# Mutating a nanobody against a bacterial polynucleotide kinase

The target is a bacterial polynucleotide kinase, possibly just one domain of it.

Target sequence: MVRKKPTVIFDFDGVINSYVSGWTGADNTPDPPVEGIREAIAQIRHYYRVVVVSSRCYQPGGIEAIRAWLDKYDIAVDDVTDEKPPAKVLVDDRAILFDGNATVLLDKINTFQPWTKRNKSNETGRRIKP

Starting nanobody (numbered sequentially along the chain): QVQLQESGGGLVQAGGSLRLSCAASGRTSGLHIVGWFRQAPGTEREFVAAIFWIVGSRYYADSVKGRFTISIDKAKNTVYLQMNSLKPEDTAVYYCAAARRLGSGYGYEYWGQGTQVTVSS

Here is the predicted structure of the unmutated complex.
């Protein structure tokens, strides 16, 4: 058993950052946080190392902009990096929960919607069709 | 596709209030987000407020939080911006904008013509 806190990777845009202005450059972060995310990350950090990895991190000024933005909103994380570390899980608004069935991946990709566009009634039911 | 029409702008004294309306028409099904942006002469257009159409979450620029409230009347396909405690710094042309997909290379696709708000001291 590893005694260090396991790592959770968080995406930035659409997870921590609300991204309501759309793309304005990797080094420009004009938007407010996702509601409740500061408190959620603070709670998670009691048990996990929280690392932010974003497409912004691969571009000039991106890491610095994210760090400054996190400081502005008093959101404490353990690292902001362009290297994806080994992690228990990723928190990402654009991810497919892979269930081991590769034959349905194209359909899942074609029908994917982020959390901000999903109907809540569709989130409460799971269709199991033999 | 989608047409957006702003209304409700005008001249108001500092400390006053205005309510802007953004009426959406055309193919409004599937909208993701509706937002308000503003631009004063000689400045870049800046984000003011937004509401996600389906989930209803609302977000505000720091400069207007606590003073402005965004809301939606889905039956009328209309988004409102209630602007209270107005300051001369709020003087700008206000634009309504909408997107079917925001993120991953997609931005606001539809823009209104703008409505002038002038706040006199």

All structures and outcomes here are computed, not measured in an assay.

## Trial 1: Phe52 to Met and Tyr59 to Trp

Phe52 to Met with Tyr59 to Trp is predicted to reduce affinity sharply compared with the starting design, our first reference. Both positions are in the binder's CDR2. Phe52 lies against target Val20 and Thr116, while Tyr59 covers target Ser18, Val20, Pro32 and Val34. The variant has no reliable pose, so its new contacts are unknown. Met gives up a flat ring and Trp adds bulk, and either could spoil the fit.

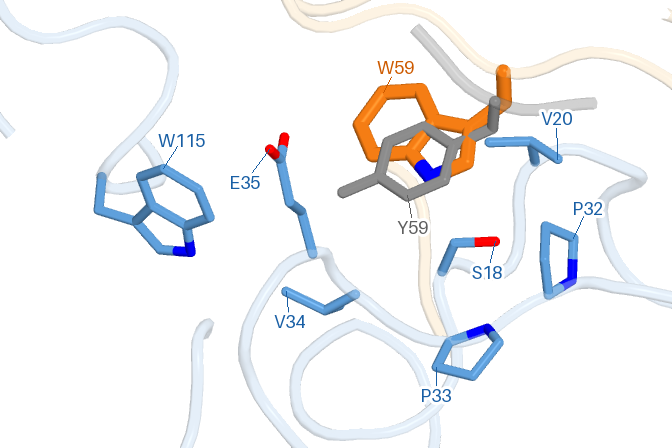
Tyr59 to Trp near target Ser18, Val20, Pro32 and Val34, with the old side chain gray, the new one orange and target residues blue. Dashes in these pictures mark polar contacts in a single prediction; a bond that most other predictions lack is treated as absent in the text.

## Trial 2: Ile33 to Leu

With Ile33 to Leu, predicted binding deteriorates badly. In the reference, this CDR1 residue touches target Val20, and with Leu the complex cannot be placed with confidence. Leu is just as large and hydrophobic but branches one carbon farther out, which suggests that exact shape matters here.

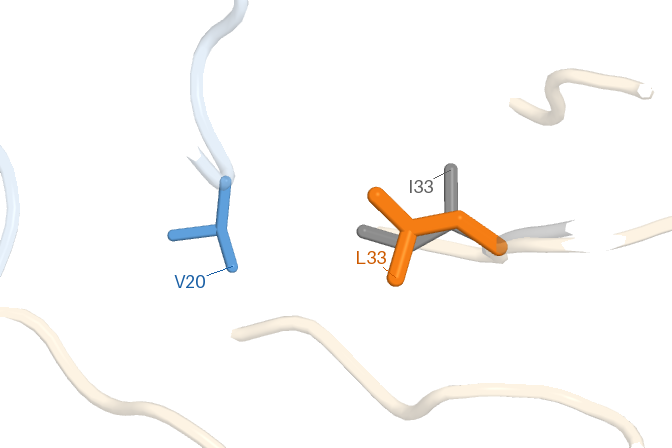
Ile33 to Leu beside target Val20, overlaid on the reference pose.

## Trial 3: Val55 to Leu

Val55 to Leu makes the binder a much worse predicted partner for the target. Val55, in CDR2, rests on target Thr116, whereas the Leu variant finds no convincing pose. My reading is that this spot suits a compact side chain.

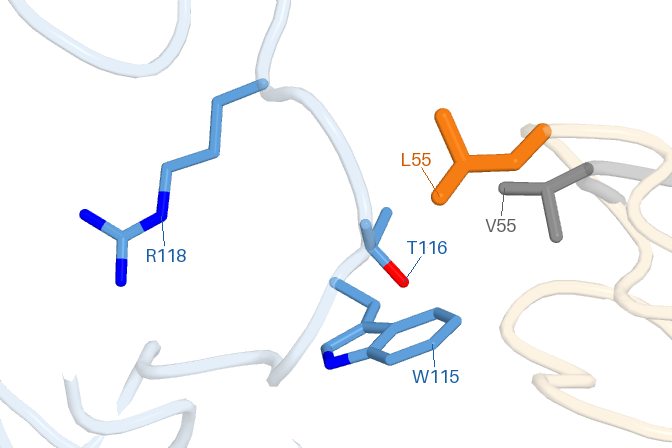
Val55 to Leu near target Trp115, Thr116 and Arg118.

## Trial 4: Ile54 to Arg

Once Ile54 becomes Arg, binding is expected to decrease. The CDR2 isoleucine contacts target Lys117 and Asn119, and no dependable pose remains after the swap. That stretch of target also carries Arg118 and Lys120, so a long, positively charged side chain may be both crowded and repelled.

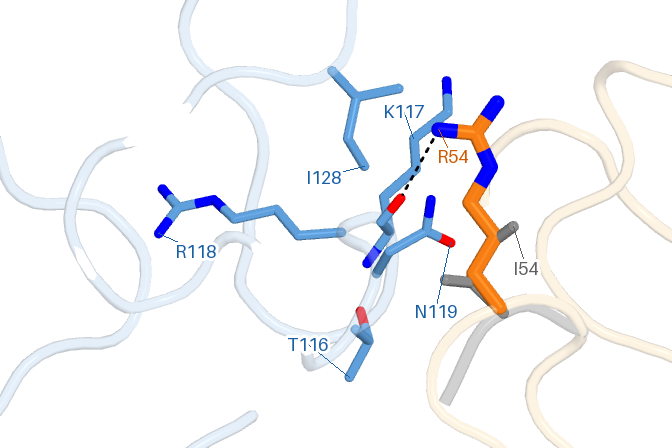
Ile54 to Arg near target Lys117, Arg118 and Asn119.

## Trial 5: Tyr108 to Phe

One would expect the Tyr108 to Phe variant to bind far more weakly. Tyr108, in CDR3, hydrogen bonds to the backbone of target Val20 and leans on target Ser21. With Phe, the pose becomes uncertain. Only the hydroxyl is removed, so that hydrogen bond is probably an important anchor.

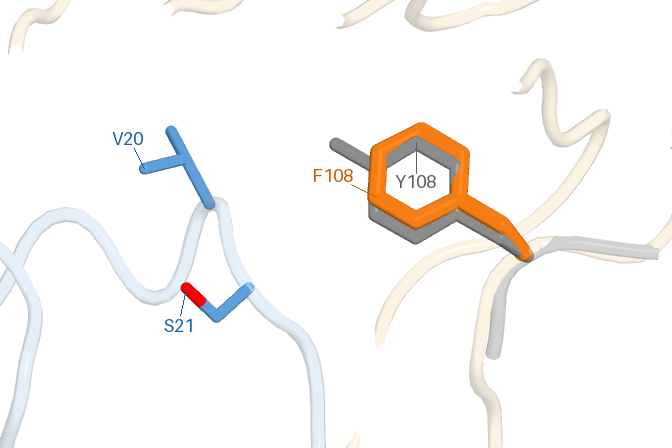
Tyr108 to Phe beside target Val20 and Ser21, overlaid on the reference pose.

## Trial 6: Phe52 to His

After Phe52 to His, the modelled interface is plausibly much less stable. Phe52 spans target Val20 and Thr116, but the His variant has no trustworthy pose. Like Met earlier, His lacks the broad nonpolar ring that seems to suit these methyl-bearing side chains. This time the loss belongs to position 52 alone.

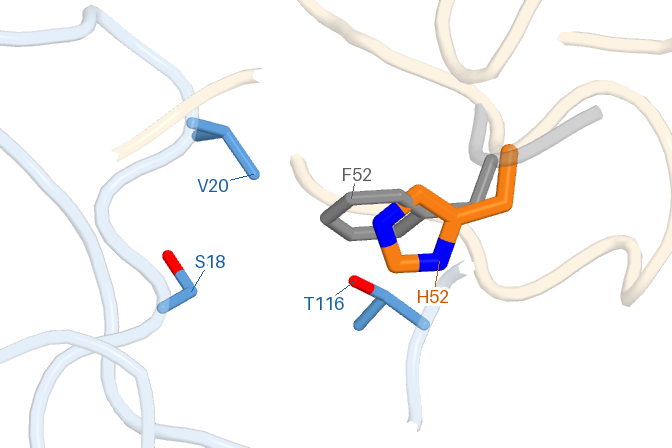
Phe52 to His near target Ser18, Val20 and Thr116, overlaid on the reference pose.

## Trial 7: Val55 to Tyr

Val55 to Tyr is predicted to reduce affinity substantially. A large ring replaces the small side chain that sits on target Thr116, and again no clear pose emerges. Both Leu and Tyr outsize Val, which points to limited room.

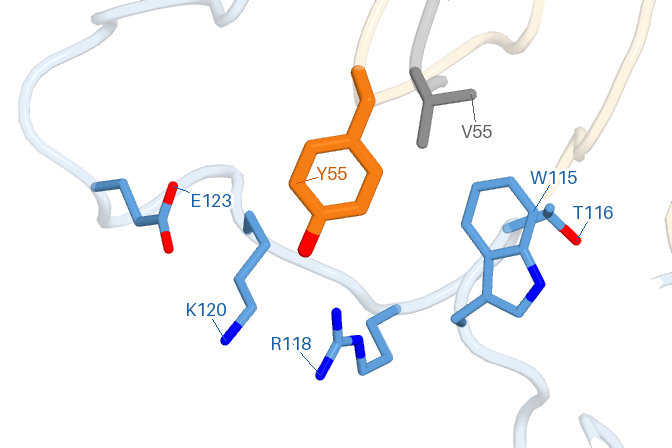
Val55 to Tyr near target Trp115, Thr116 and Arg118.

## Trial 8: Ser57 to Tyr

With Ser57 to Tyr, predicted binding improves. Ser57, in CDR2, only grazes target Trp115, while Tyr settles against it. An aromatic ring offers the indole a broad surface, which likely turns a marginal contact into a useful one. This variant becomes the reference.

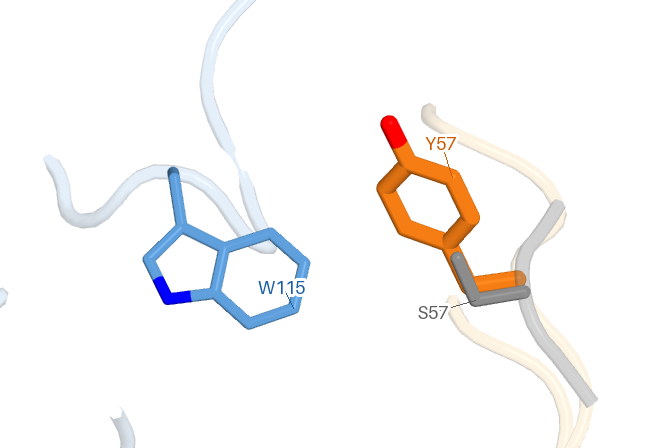
Ser57 to Tyr beside target Trp115.

## Trial 9: Tyr57 to Val and Tyr108 to Lys

Tyr57 to Val with Tyr108 to Lys makes the nanobody bind much worse in the prediction. The pair removes the ring on target Trp115 and the tyrosine that grips target Val20 and Ser21, leaving no credible pose. Both losses fit earlier trials, but their shares can't be separated. Tyr stays at both positions.

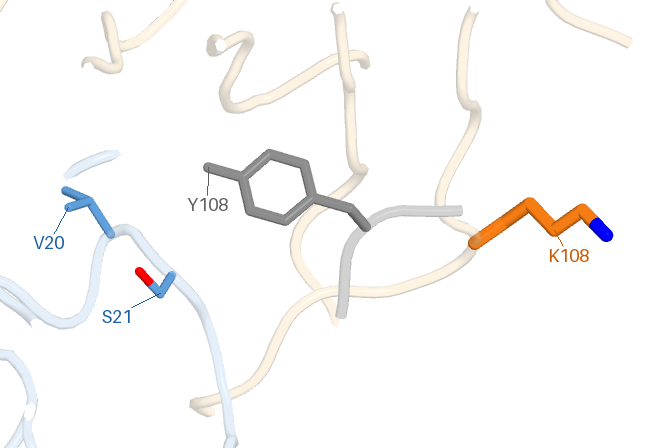
Tyr108 to Lys beside target Val20 and Ser21, overlaid on the reference pose.

## Trial 10: Arg58 to Lys and Ser104 to Gly

Once Arg58 becomes Lys and Ser104 becomes Gly, binding is expected to increase. Position 58, in CDR2, has no consistent target contact before or after. In CDR3, Ser104 brushes target Tyr19, and Gly104 brushes target Arg94 instead. These faint contacts don't explain the gain, and neither mutation can be credited alone. Both carry forward into the new reference.

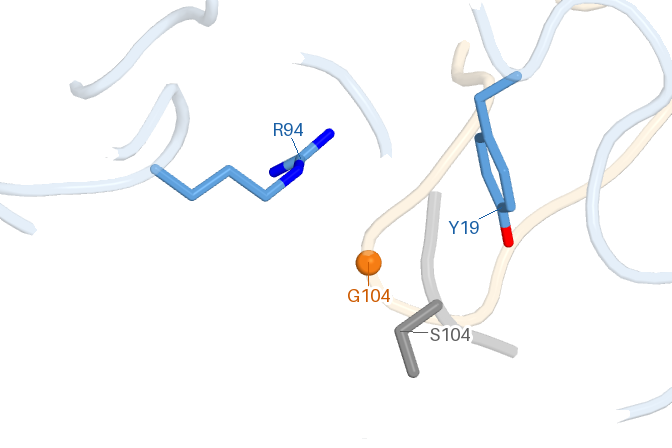
Ser104 to Gly near target Tyr19 and Arg94.

## Trial 11: Gly30 to Thr and Tyr59 to His

One would expect Gly30 to Thr with Tyr59 to His to bind much more weakly than the reference. Gly30, in CDR1, hardly reaches target Lys117. Tyr59 still covers target Ser18, Val20, Pro32 and Val34, and in this reference it also hydrogen bonds to the backbone of target Glu35. The variant's pose is unreliable. His may be too short to do both jobs, though Thr could also strain CDR1.

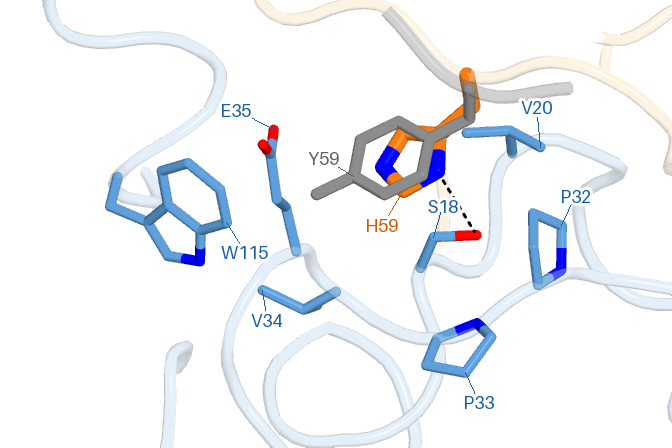
Tyr59 to His near target Ser18, Val20, Pro32, Val34 and Glu35.

## Trial 12: Tyr59 to Asn

After Tyr59 to Asn, the computed interface is plausibly far less stable, and here no second mutation clouds the result. Asn has neither the ring to cover target Val20, Pro32 and Val34 nor, presumably, the reach to the Glu35 backbone. No firm pose is found. Together with the Trp and His variants, this suggests the site wants tyrosine's particular shape and hydroxyl.

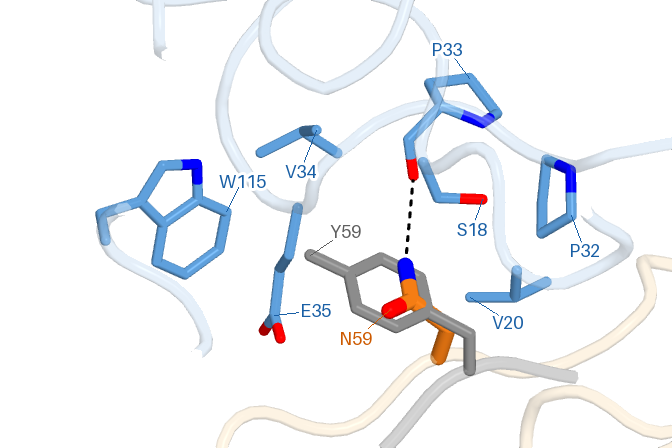
Tyr59 to Asn near target Ser18, Val20, Pro32, Val34 and Glu35.

## Trial 13: Leu102 to Thr

Leu102 to Thr is predicted to reduce affinity greatly. Leu102, in CDR3, nestles against target Val20 and Gly22, and its backbone hydrogen bonds to target Arg94. Thr keeps no lasting contact with the target.

The effect spreads, too. Binder His32 loses its hydrogen bond to target Thr116, and the backbone bond to target Lys117 passes from binder Arg100 to Arg101. The shorter, more polar Thr probably fails to hold the loop in place.

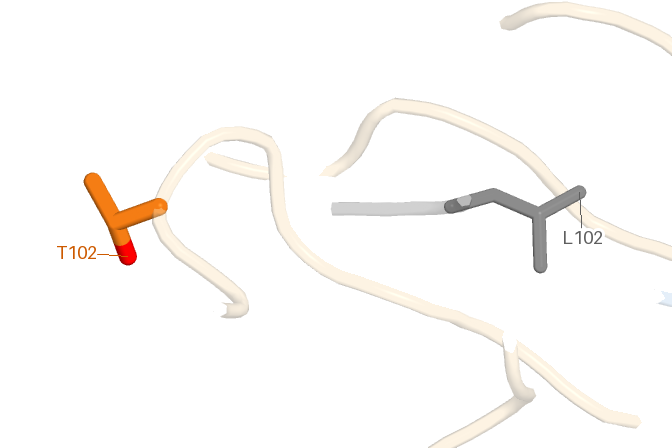
Leu102 to Thr, with the old binder overlaid on the new pose and no target residue close enough to draw.

## Trial 14: Tyr57 to Ser

With Tyr57 to Ser, predicted binding deteriorates. Solid contact with target Trp115 shrinks back to a light touch. Elsewhere, binder Leu102 loses its backbone bond to target Arg94, while binder Ile54 picks up contact with target Lys117. This reversal supports the idea that the ring helps even with Lys58 and Gly104 present, so Tyr57 stays.

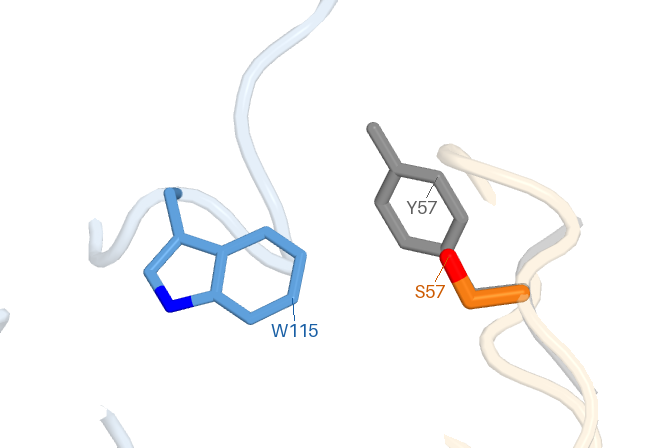
Tyr57 to Ser beside target Trp115.

## Trial 15: Ile54 to Gly

Ile54 to Gly makes the nanobody a better predicted binder. In the reference, Ile54 presses on target Asn119, whereas Gly only skims target Asn119 and Lys120. Contacts alone don't explain a gain from touching less. Gly may relieve crowding or let CDR2 turn more easily, which would also fit the loss with bulky Arg. The mutation is kept.

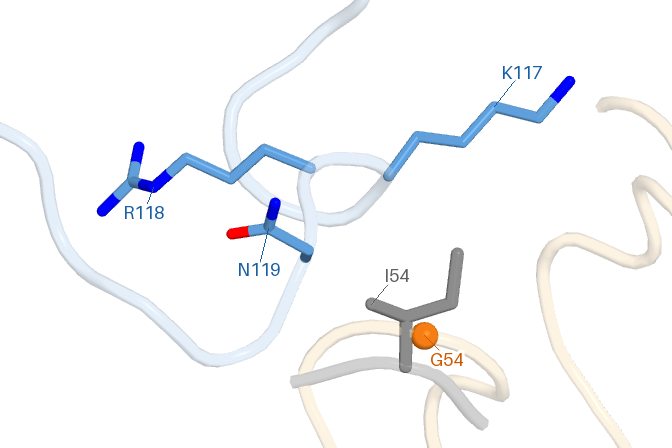
Ile54 to Gly near target Lys117, Arg118 and Asn119.

## The resulting design

The best design overall carries Ile54 to Gly, Ser57 to Tyr, Arg58 to Lys and Ser104 to Gly. It is predicted to bind far better than the starting nanobody, with a confidently modelled interface.

Final sequence: QVQLQESGGGLVQAGGSLRLSCAASGRTSGLHIVGWFRQAPGTEREFVAAIFWGVGYKYYADSVKGRFTISIDKAKNTVYLQMNSLKPEDTAVYYCAAARRLGGGYGYEYWGQGTQVTVSS

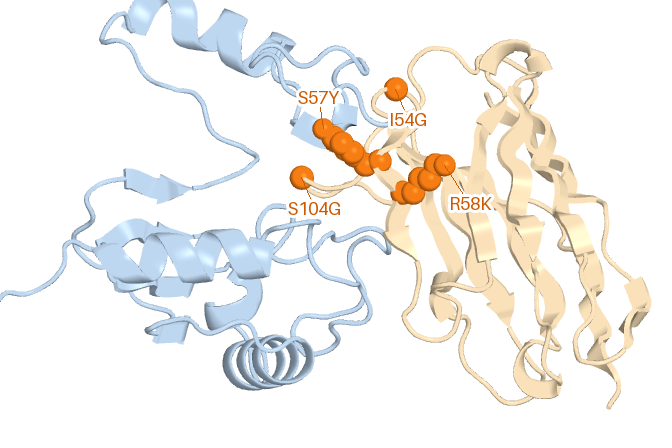
The whole final complex, with the target pale blue, the binder pale orange and side chains that differ from the start shown as orange spheres.

## What this target wants from a binder

The predictions favor a closely fitted, mostly hydrophobic cradle around target Val20, formed by binder Ile33, Phe47, Ala50, Phe52, Tyr59 and Leu102. They favor tyrosine at 59 and 108, where it combines ring contact with hydrogen bonds to the target backbone at Glu35 and Val20 respectively.

Along the target stretch from Trp115 to Lys120, the preferred binder residues are an aromatic at 57, compact Val at 55 and Gly at 54. In the final model, Tyr57 reaches target Lys129 as well as Trp115.

Other contacts persist but are never mutated, so their importance is untested. Binder His32 and the Arg100 backbone hydrogen bond to target Thr116 and Lys117 respectively. Framework Asp62 forms a salt bridge with target Lys72 and a hydrogen bond with target Tyr73.

The predictions argue against extra bulk at binder position 55, a long positive side chain at 54, and smaller polar residues at 52, 57, 59 or 102. Near target Val20, even swaps as mild as Ile33 to Leu or Tyr108 to Phe are predicted to be very costly.